Designing a minibinder against a ribosomal protein acetyltransferase

Our target is the bacterial [ribosomal protein bS18]-alanine N-acetyltransferase. Its site spans strands, helices and loops, mixing aromatic and charged side chains.

The target sequence: MRKEDIPRASHIERLSFPNPWSSNIFSVELEKEDFAFYYVMEYQHSLVAYGGYWKIRNEAHLITFAVHPSFRRKGLGSQLLQYLLKEIEKQNLDKVTLEVRSSNSTAQKFYQESGFKRIAIRPQYYIDTNEDAIVYWKILHPPLD

We rank a series of variants, beginning with this 63-residue minibinder: QVTATLEEKKDEVIISLSNGKSITIKKDRPMNYLAYKFLKKNADDEAPFKVMNRIKQILQPRQ

This is the structural model for those sequences.
């Protein structure tokens, strides 16, 4: 993700989340290249998806992941997630972790189908709805054989 | 073994270590980056995870 991508990413953010990050938050995240990593996906010259993670010790903490509503169910989310996982592996990180709302069964199914496993529940993690978070892990493996 | 605690206030967070070191970070700053740098420099390998999970919660998780 580059600075010129922020307006289009912020548009998707506003369509995807009830409490969207501001353009300033994205700008600050991009300045921390050794800590925070953000990627965009373009389809037919449009920005259609983005995702990002924090590098904490040997782990990637997936912070945000969104596909523009008009481009969902086209495999674009899976393609972007696989790209992120490949980049995380290049950094020699051992694990990817994320939180998802207990009511967000679509995202939970998406991550389960991508090889993430349910590990824990964080009670009342989401302050806006007082909803629990489901914690998922994907352990990164060395090459086969 | 250095343990870490986080106290959330209206406009700031305070991270305190069992070794007596602490930092106060305003919420309008990049508190995720500043918290992690502080923990990485001043605490052991396990201390960052609990505090950084709380920082994620404060920053309003997207999913």
């Amino acid at each position: 993700m580059r600075k010129e991508d922020i307006p289009r990413a912020s548009h998707i953010e506003r369509l995807s989340f009830p409490n969207p990050w501001s353009s300033n938050i994205f700008s600050v995240e991009l300045e921390k290249e050794d800590f925070a990593f953000y990627y965009v996906m373009e389809y037919q010259h449009s920005l259609v998806a983005y995702g990002g993670y924090w590098k904490i010790r040997n782990e990637a903490h997936l912070i945000t992941f969104a596909v523009h509503p008009s481009f969902r169910r086209k495999g674009l989310g899976s393609q972007l997630l696989q790209y992120l996982l490949k980049e995380i592996e290049k950094q020699n990180l051992d694990k990817v972790t994320l939180e998802v709302r207990s009511s967000n069964s679509t995202a939970q199914k998406f991550y389960q189908e991508s090889g993430f496993k349910r590990i824990a529940i964080r009670p009342q993690y989401y302050i806006d709805t007082n909803e629990d978070a489901i914690v998922y892990w994907k352990i990164l493996h060395p090459p086969l054989d | 073994q250095v343990t870490a605690t986080l106290e959330e206030k209206k406009d700031e967070v305070i991270i305190s270590l069992s070794n007596g070191k602490s930092i106060t970070i305003k919420k309008d700053r990049p508190m995720n980056y500043l918290a992690y740098k502080f923990l990485k420099k001043n605490a052991d390998d396990e201390a960052p995870f609990k505090v950084m999970n709380r920082i994620k919660q404060i920053l309003q998780p997207r999913q």

Every structure and shift in binding here is computed, and none has been measured. Each candidate is built on the best design so far, the baseline, and compared with it.

1. We change binder Pro30 to Asp, and predicted affinity rises. In the first helix, proline rests against target Val28 and Lys32, while aspartate only grazes them. The benefit may come from neighbouring binder Arg29, which now meets target Ile25 and hydrogen-bonds to Lys32. We keep Asp30.

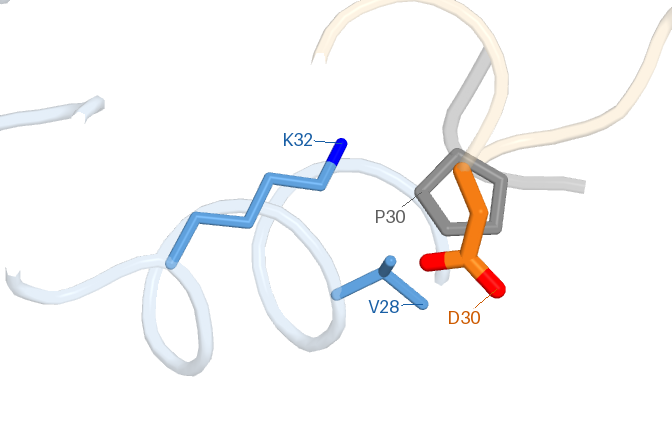
Pro30 to Asp beside target Val28 and Lys32, with the old side chain gray, the new one orange and target residues blue. The close-ups each come from a single predicted structure, whose polar contacts are dashed; only those that persist from model to model count as bonds in the text.

2. With Lys56 to Val and Arg62 to His, modelling suggests a large loss of affinity. In the baseline, these binder residues form salt bridges with target Glu99 and Glu13, respectively. Losing them may be costly, but the candidate cannot be placed reliably, so its contacts are unknown.

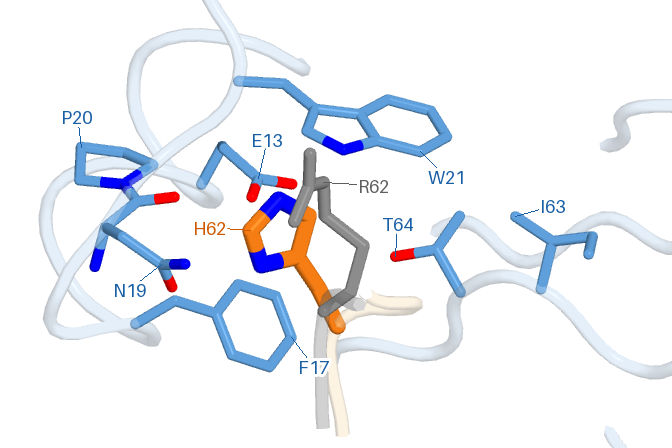
Arg62 to His, with target Glu13, Phe17 and Trp21.

3. Asn32 to Thr, in the first helix, greatly weakens predicted affinity. Both residues hydrogen-bond to target Glu29 and lie against Phe35 and Trp54. Hydrogen bonds from binder positions 29 and 32 to target Lys32 disappear, though that hardly explains so large a drop.

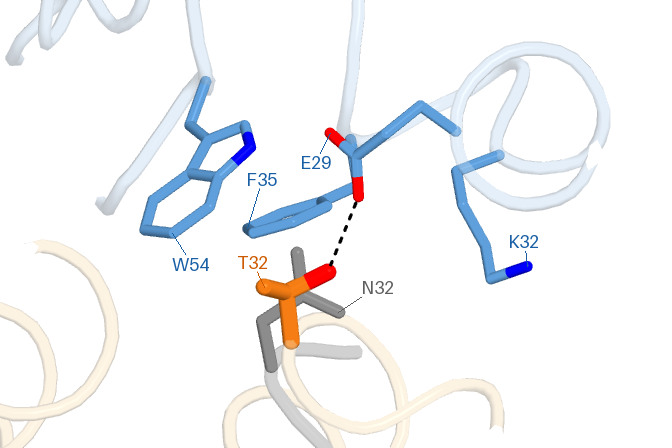
Asn32 to Thr, with target Glu29, Lys32, Phe35 and Trp54.

4. For Asn53 to Asp with Pro61 to Lys, predicted affinity stays about level. The aspartate, in the second helix, gains a salt bridge to target Arg122 but approaches the negative Glu99. Binder position 61 trades target Tyr125 and Tyr126 for Trp21 and Ile63. Gains and losses may cancel, and the baseline stands.

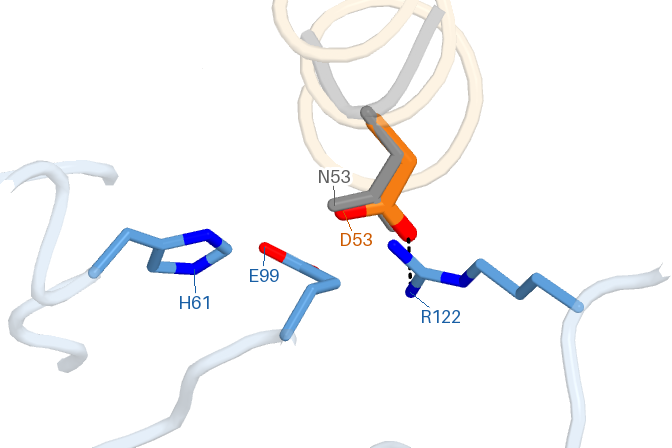
Asn53 to Asp, with target His61, Glu99 and Arg122.

5. With Arg29 to Pro and Asn32 to Pro, modelling suggests the binder gains affinity. Both positions give up hydrogen bonds, yet the first still touches target Ile25 and Val28, and the second Phe35 and Trp54. Binder Asp30 gains a salt bridge to target Lys32. Perhaps the prolines steady the start of the first helix. We keep both.

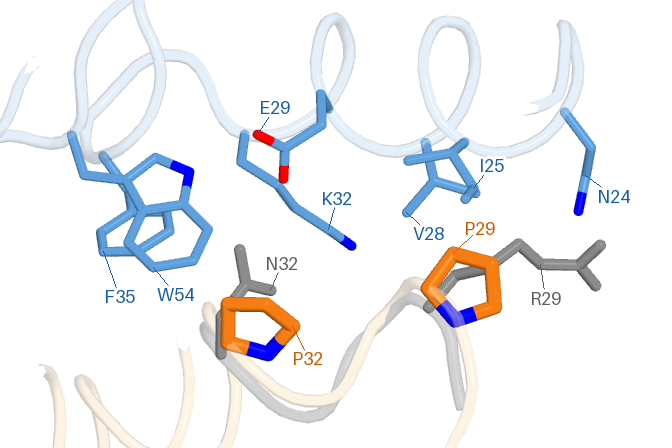
Arg29 to Pro and Asn32 to Pro, with target Ile25, Val28, Phe35 and Trp54.

6. Asp45 to Glu with Phe49 to Glu weakens predicted affinity. In the second helix, Glu45 turns a marginal contact with target Arg57 into a salt bridge. But Glu49 loses the ring's packing against target Ile56, Arg57 and Glu59, and brings like charge near that glutamate, which probably outweighs the gain.

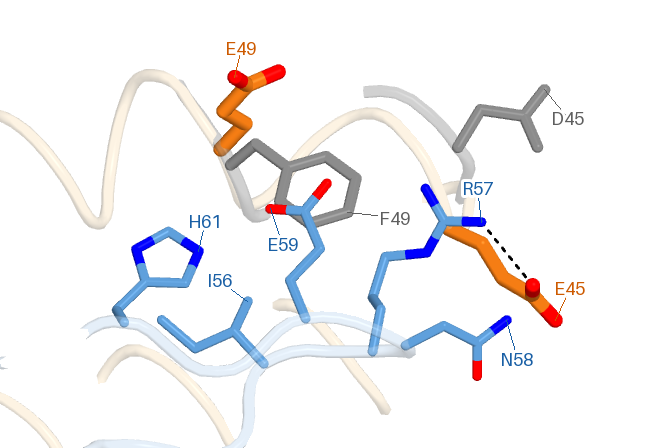
Asp45 to Glu and Phe49 to Glu, with target Ile56, Arg57 and Glu59.

7. For Lys56 to Val with Gln60 to Ala, predicted affinity falls steeply. Valine still touches target Trp54 but lacks lysine's hydrogen bond to His61 and salt bridge to Glu99. Binder position 60 makes little contact either way, so the lysine seems the greater loss.

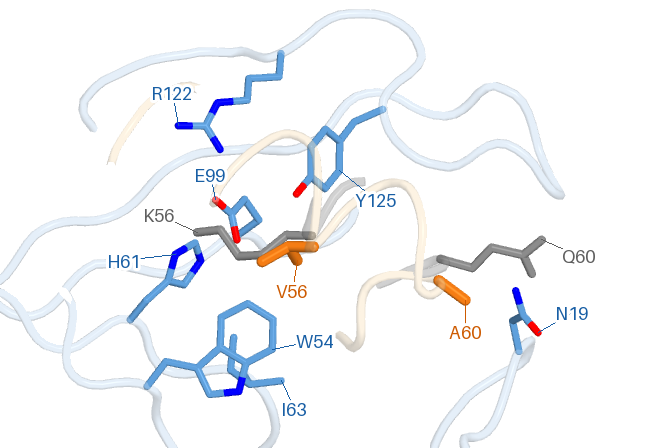
Lys56 to Val and Gln60 to Ala, with target Asn19, Trp54, His61 and Glu99.

8. With Pro32 to Met and Asp45 to Tyr, modelling suggests much weaker binding. Proline sits against target Phe35 and Trp54, whereas methionine finds no lasting partner. Binder position 45 moves from the edge of target Arg57 to Phe35, and Asp30 loses its salt bridge, suggesting that the binder has shifted.

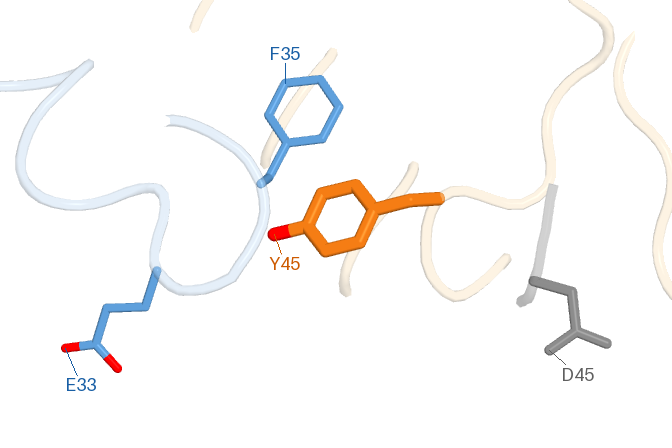
Asp45 to Tyr near target Glu33 and Phe35, with the old binder overlaid on the new pose.

9. Pro32 to Arg with Pro48 to Ile lowers predicted affinity. Arginine retains target Phe35 and Trp54 and adds a salt bridge to Glu29, while isoleucine firms up contact with target Arg57. The cost may lie elsewhere: binder Pro29 leaves target Ile25, and binder Leu59 leaves target Trp54.

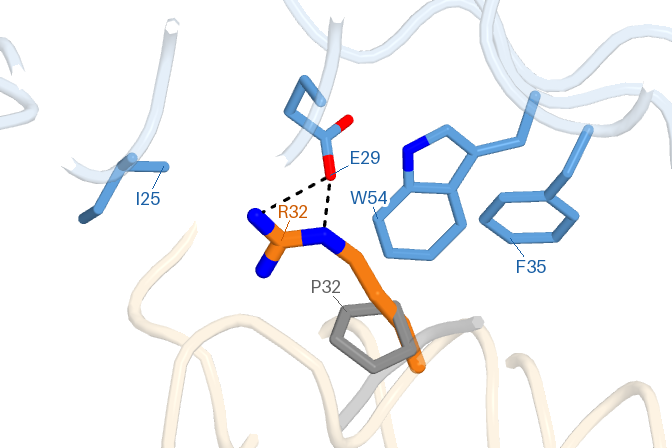
Pro32 to Arg, with target Ile25, Glu29, Phe35 and Trp54.

10. For Pro32 to Val with Tyr36 to Thr, both in the first helix, predicted affinity falls. Valine holds target Trp54 but loses Phe35. Threonine touches target Lys32 and Phe35, but seems too short to reproduce tyrosine's contact with Ile56 and hydrogen bond to the Arg57 backbone.

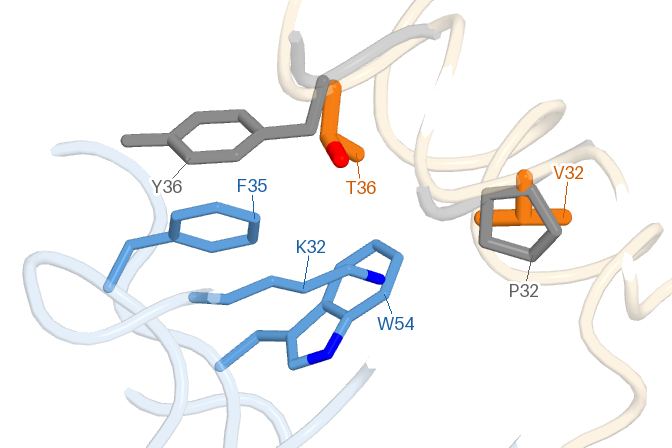
Pro32 to Val and Tyr36 to Thr near target Lys32, Phe35 and Trp54, with the old binder overlaid on the new pose.

11. With Met52 to Leu and Gln63 to Phe, modelling suggests a large loss of affinity. Methionine, in the second helix, spans target Phe35, Trp54 and Ile56; branched leucine reaches only Ile56. At the binder's tip, phenylalanine meets target Ile25, abandoning glutamine's hydrogen bonds to Arg101 and Tyr111. Either change could be responsible.

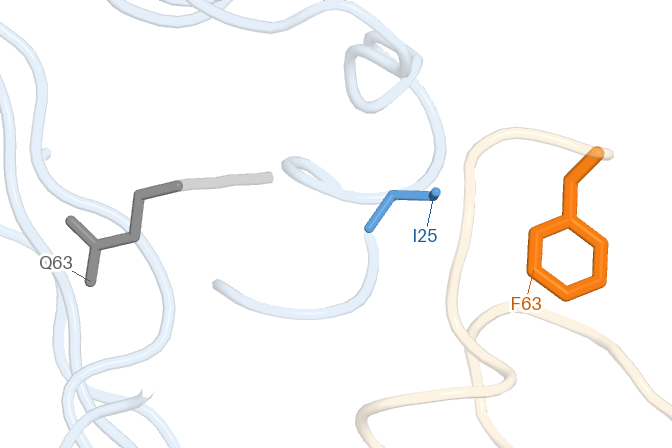
Gln63 to Phe near target Ile25, with the old binder overlaid on the new pose.

12. Gln57 to Val with Gln63 to His weakens predicted affinity. Valine lies against target Tyr125 and Ile127 but loses the hydrogen bond to the Tyr125 backbone. Histidine exchanges bonds to target Arg101 and Tyr111 for one to the Glu99 backbone, plus nearby packing. The glutamines' polar contacts may suit this region better.

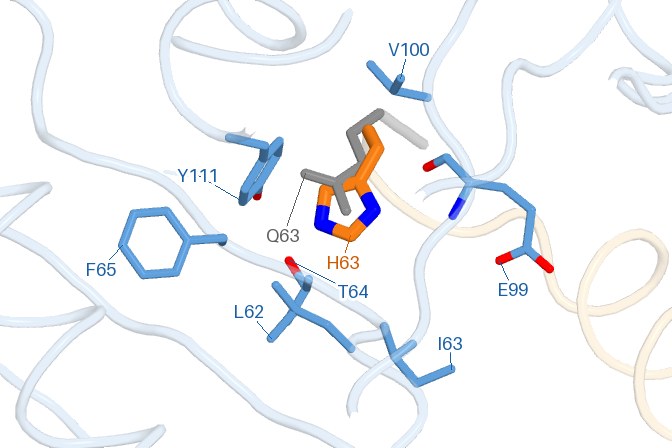
Gln63 to His, with target Glu99, Val100 and Tyr111.

13. For Asp30 to Leu with Arg62 to Gln, predicted affinity drops. Leucine touches target Val28, and glutamine hydrogen-bonds to target Glu13 and several other residues. However, the salt bridges to target Lys32 and Glu13 are gone, and neutral contacts apparently do not compensate.

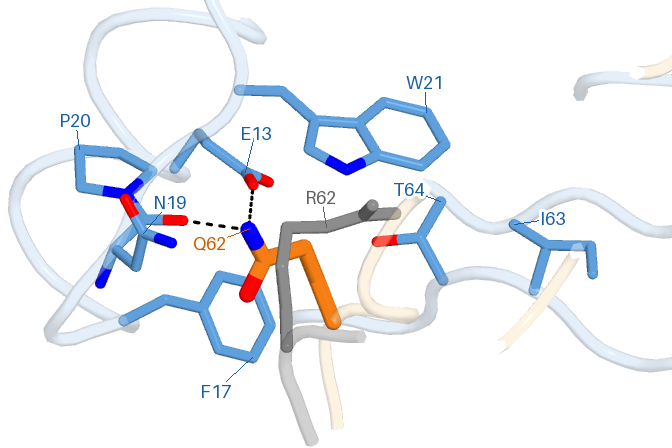
Arg62 to Gln, with target Glu13, Phe17, Trp21 and Thr64.

14. With Phe49 to Glu and Asn53 to Asp, modelling suggests far weaker binding. The aromatic packing vanishes, and although aspartate pairs with target Arg122, the new acids sit near target Glu59 and Glu99. Asp53 appears tolerated in candidate 4, so suspicion falls on Glu49, though neither is tested alone.

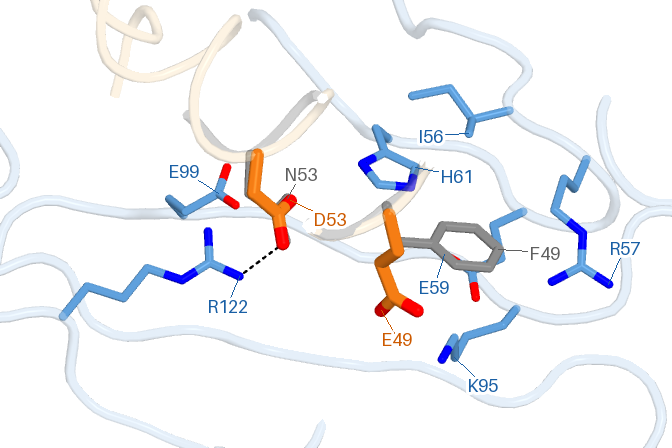
Phe49 to Glu and Asn53 to Asp, with target Glu59, Glu99 and Arg122.

15. Asp44 to Ala with Leu59 to Arg improves predicted affinity. At the end of the second helix, leucine touches target Trp54; arginine instead lies along Trp21 and Ile25 and forms a salt bridge with Glu29. That seems the likelier contribution, since binder loop position 44 only brushes target Arg57 either way. Both changes enter the baseline.

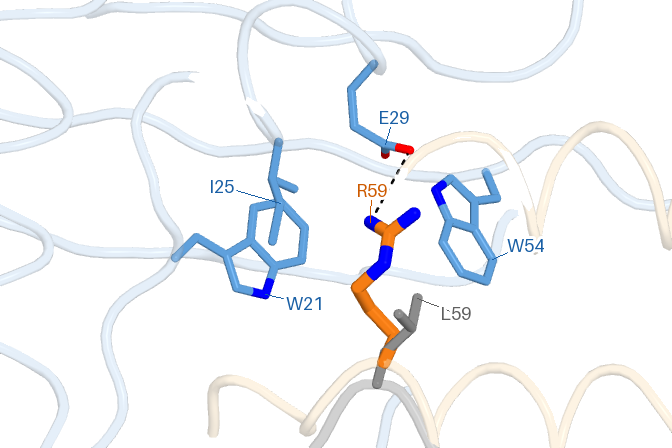
Leu59 to Arg, with target Trp21, Ile25, Glu29 and Trp54.

16. For Pro48 to Ile with Gln60 to Gly, predicted affinity rises. Proline has no stable partner here, while isoleucine rests on target Arg57, which also gains a salt bridge from binder Asp45. Position 60 remains barely engaged. Removing proline may help the second helix, and glycine may ease the turn beyond it. We keep both.

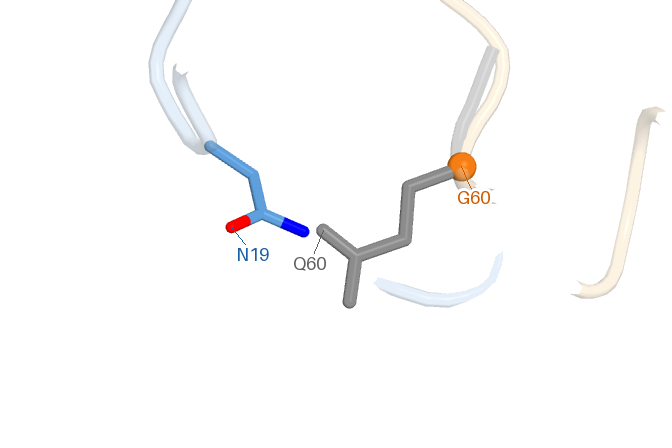
Gln60 to Gly, with target Asn19.

17. With Tyr36 to Trp and Asn53 to Lys, modelling suggests the binder roughly retains its affinity. Tryptophan keeps target Phe35, swaps Ile56 for Asp34, and bonds to the backbone of Lys55 instead of Arg57. Lysine preserves contact with target Arg122 and Tyr125 despite the arginine's like charge. These seem comparable arrangements, and the baseline stays.

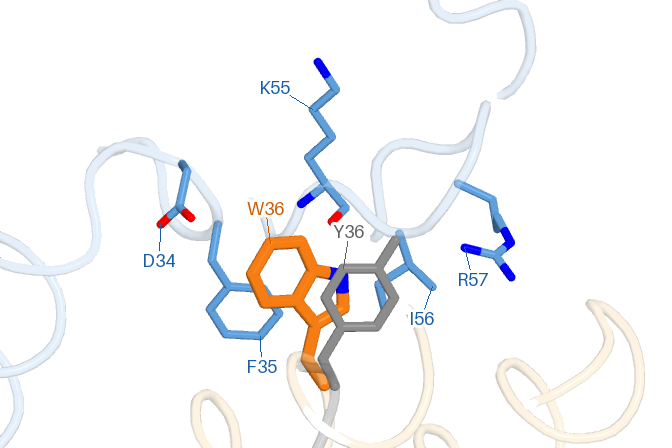
Tyr36 to Trp, with target Asp34, Phe35 and Lys55.

18. Ile48 to Asp with Gly60 to Phe sharply weakens predicted affinity. Aspartate replaces packing against target Arg57 with a salt bridge, while phenylalanine, like glycine, scarcely reaches target Trp21. Binder Gln57 also loses target Ile127. These contacts explain little of the drop, and backbone preferences may contribute.

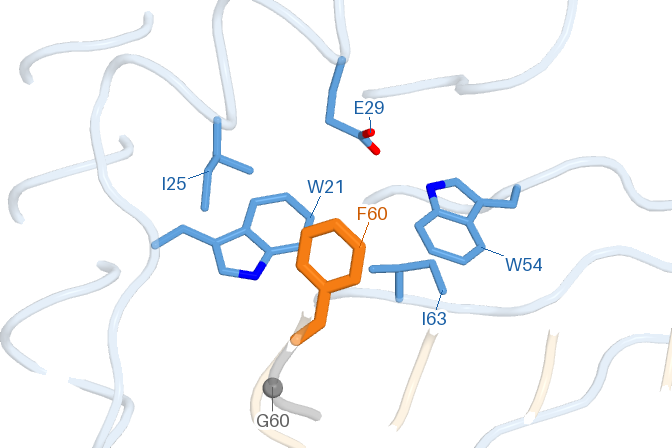
Gly60 to Phe, with target Trp21, Ile25 and Trp54.

The best design is candidate 16, with a confidently modelled interface and predicted binding far better than at the start. It carries Pro29, Asp30, Pro32, Ala44, Ile48, Arg59 and Gly60.

Its sequence: QVTATLEEKKDEVIISLSNGKSITIKKDPDMPYLAYKFLKKNAADEAIFKVMNRIKQIRGPRQ

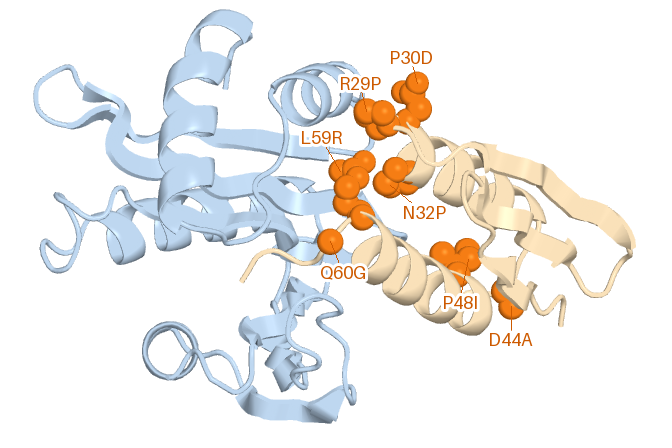
The final complex, with the target pale blue, the binder pale orange and side chains that differ from the start as orange spheres.

So what does this target want? Around the binder's first helix, the predictions favor prolines at 29 and 32 against hydrophobic surface, aspartate at 30 near target Lys32, and a hydrogen-bonding aromatic at 36. Along the second, they favor nonpolar Ile48, Phe49 and Met52 over target Phe35, Trp54, Ile56 and Arg57.

Toward the tail, they favor positive Lys56, Arg59 and Arg62, facing target Glu99, Glu29 and Glu13 respectively, with hydrogen-bonding glutamines at binder positions 57 and 63 and glycine at 60. They discourage acids at 48 and 49, replacing Pro32, and removing the charges at 56 and 62. Most changes come in pairs, so these individual preferences remain inferences, but an added salt bridge repeatedly fails to raise predicted affinity when packing is lost alongside it.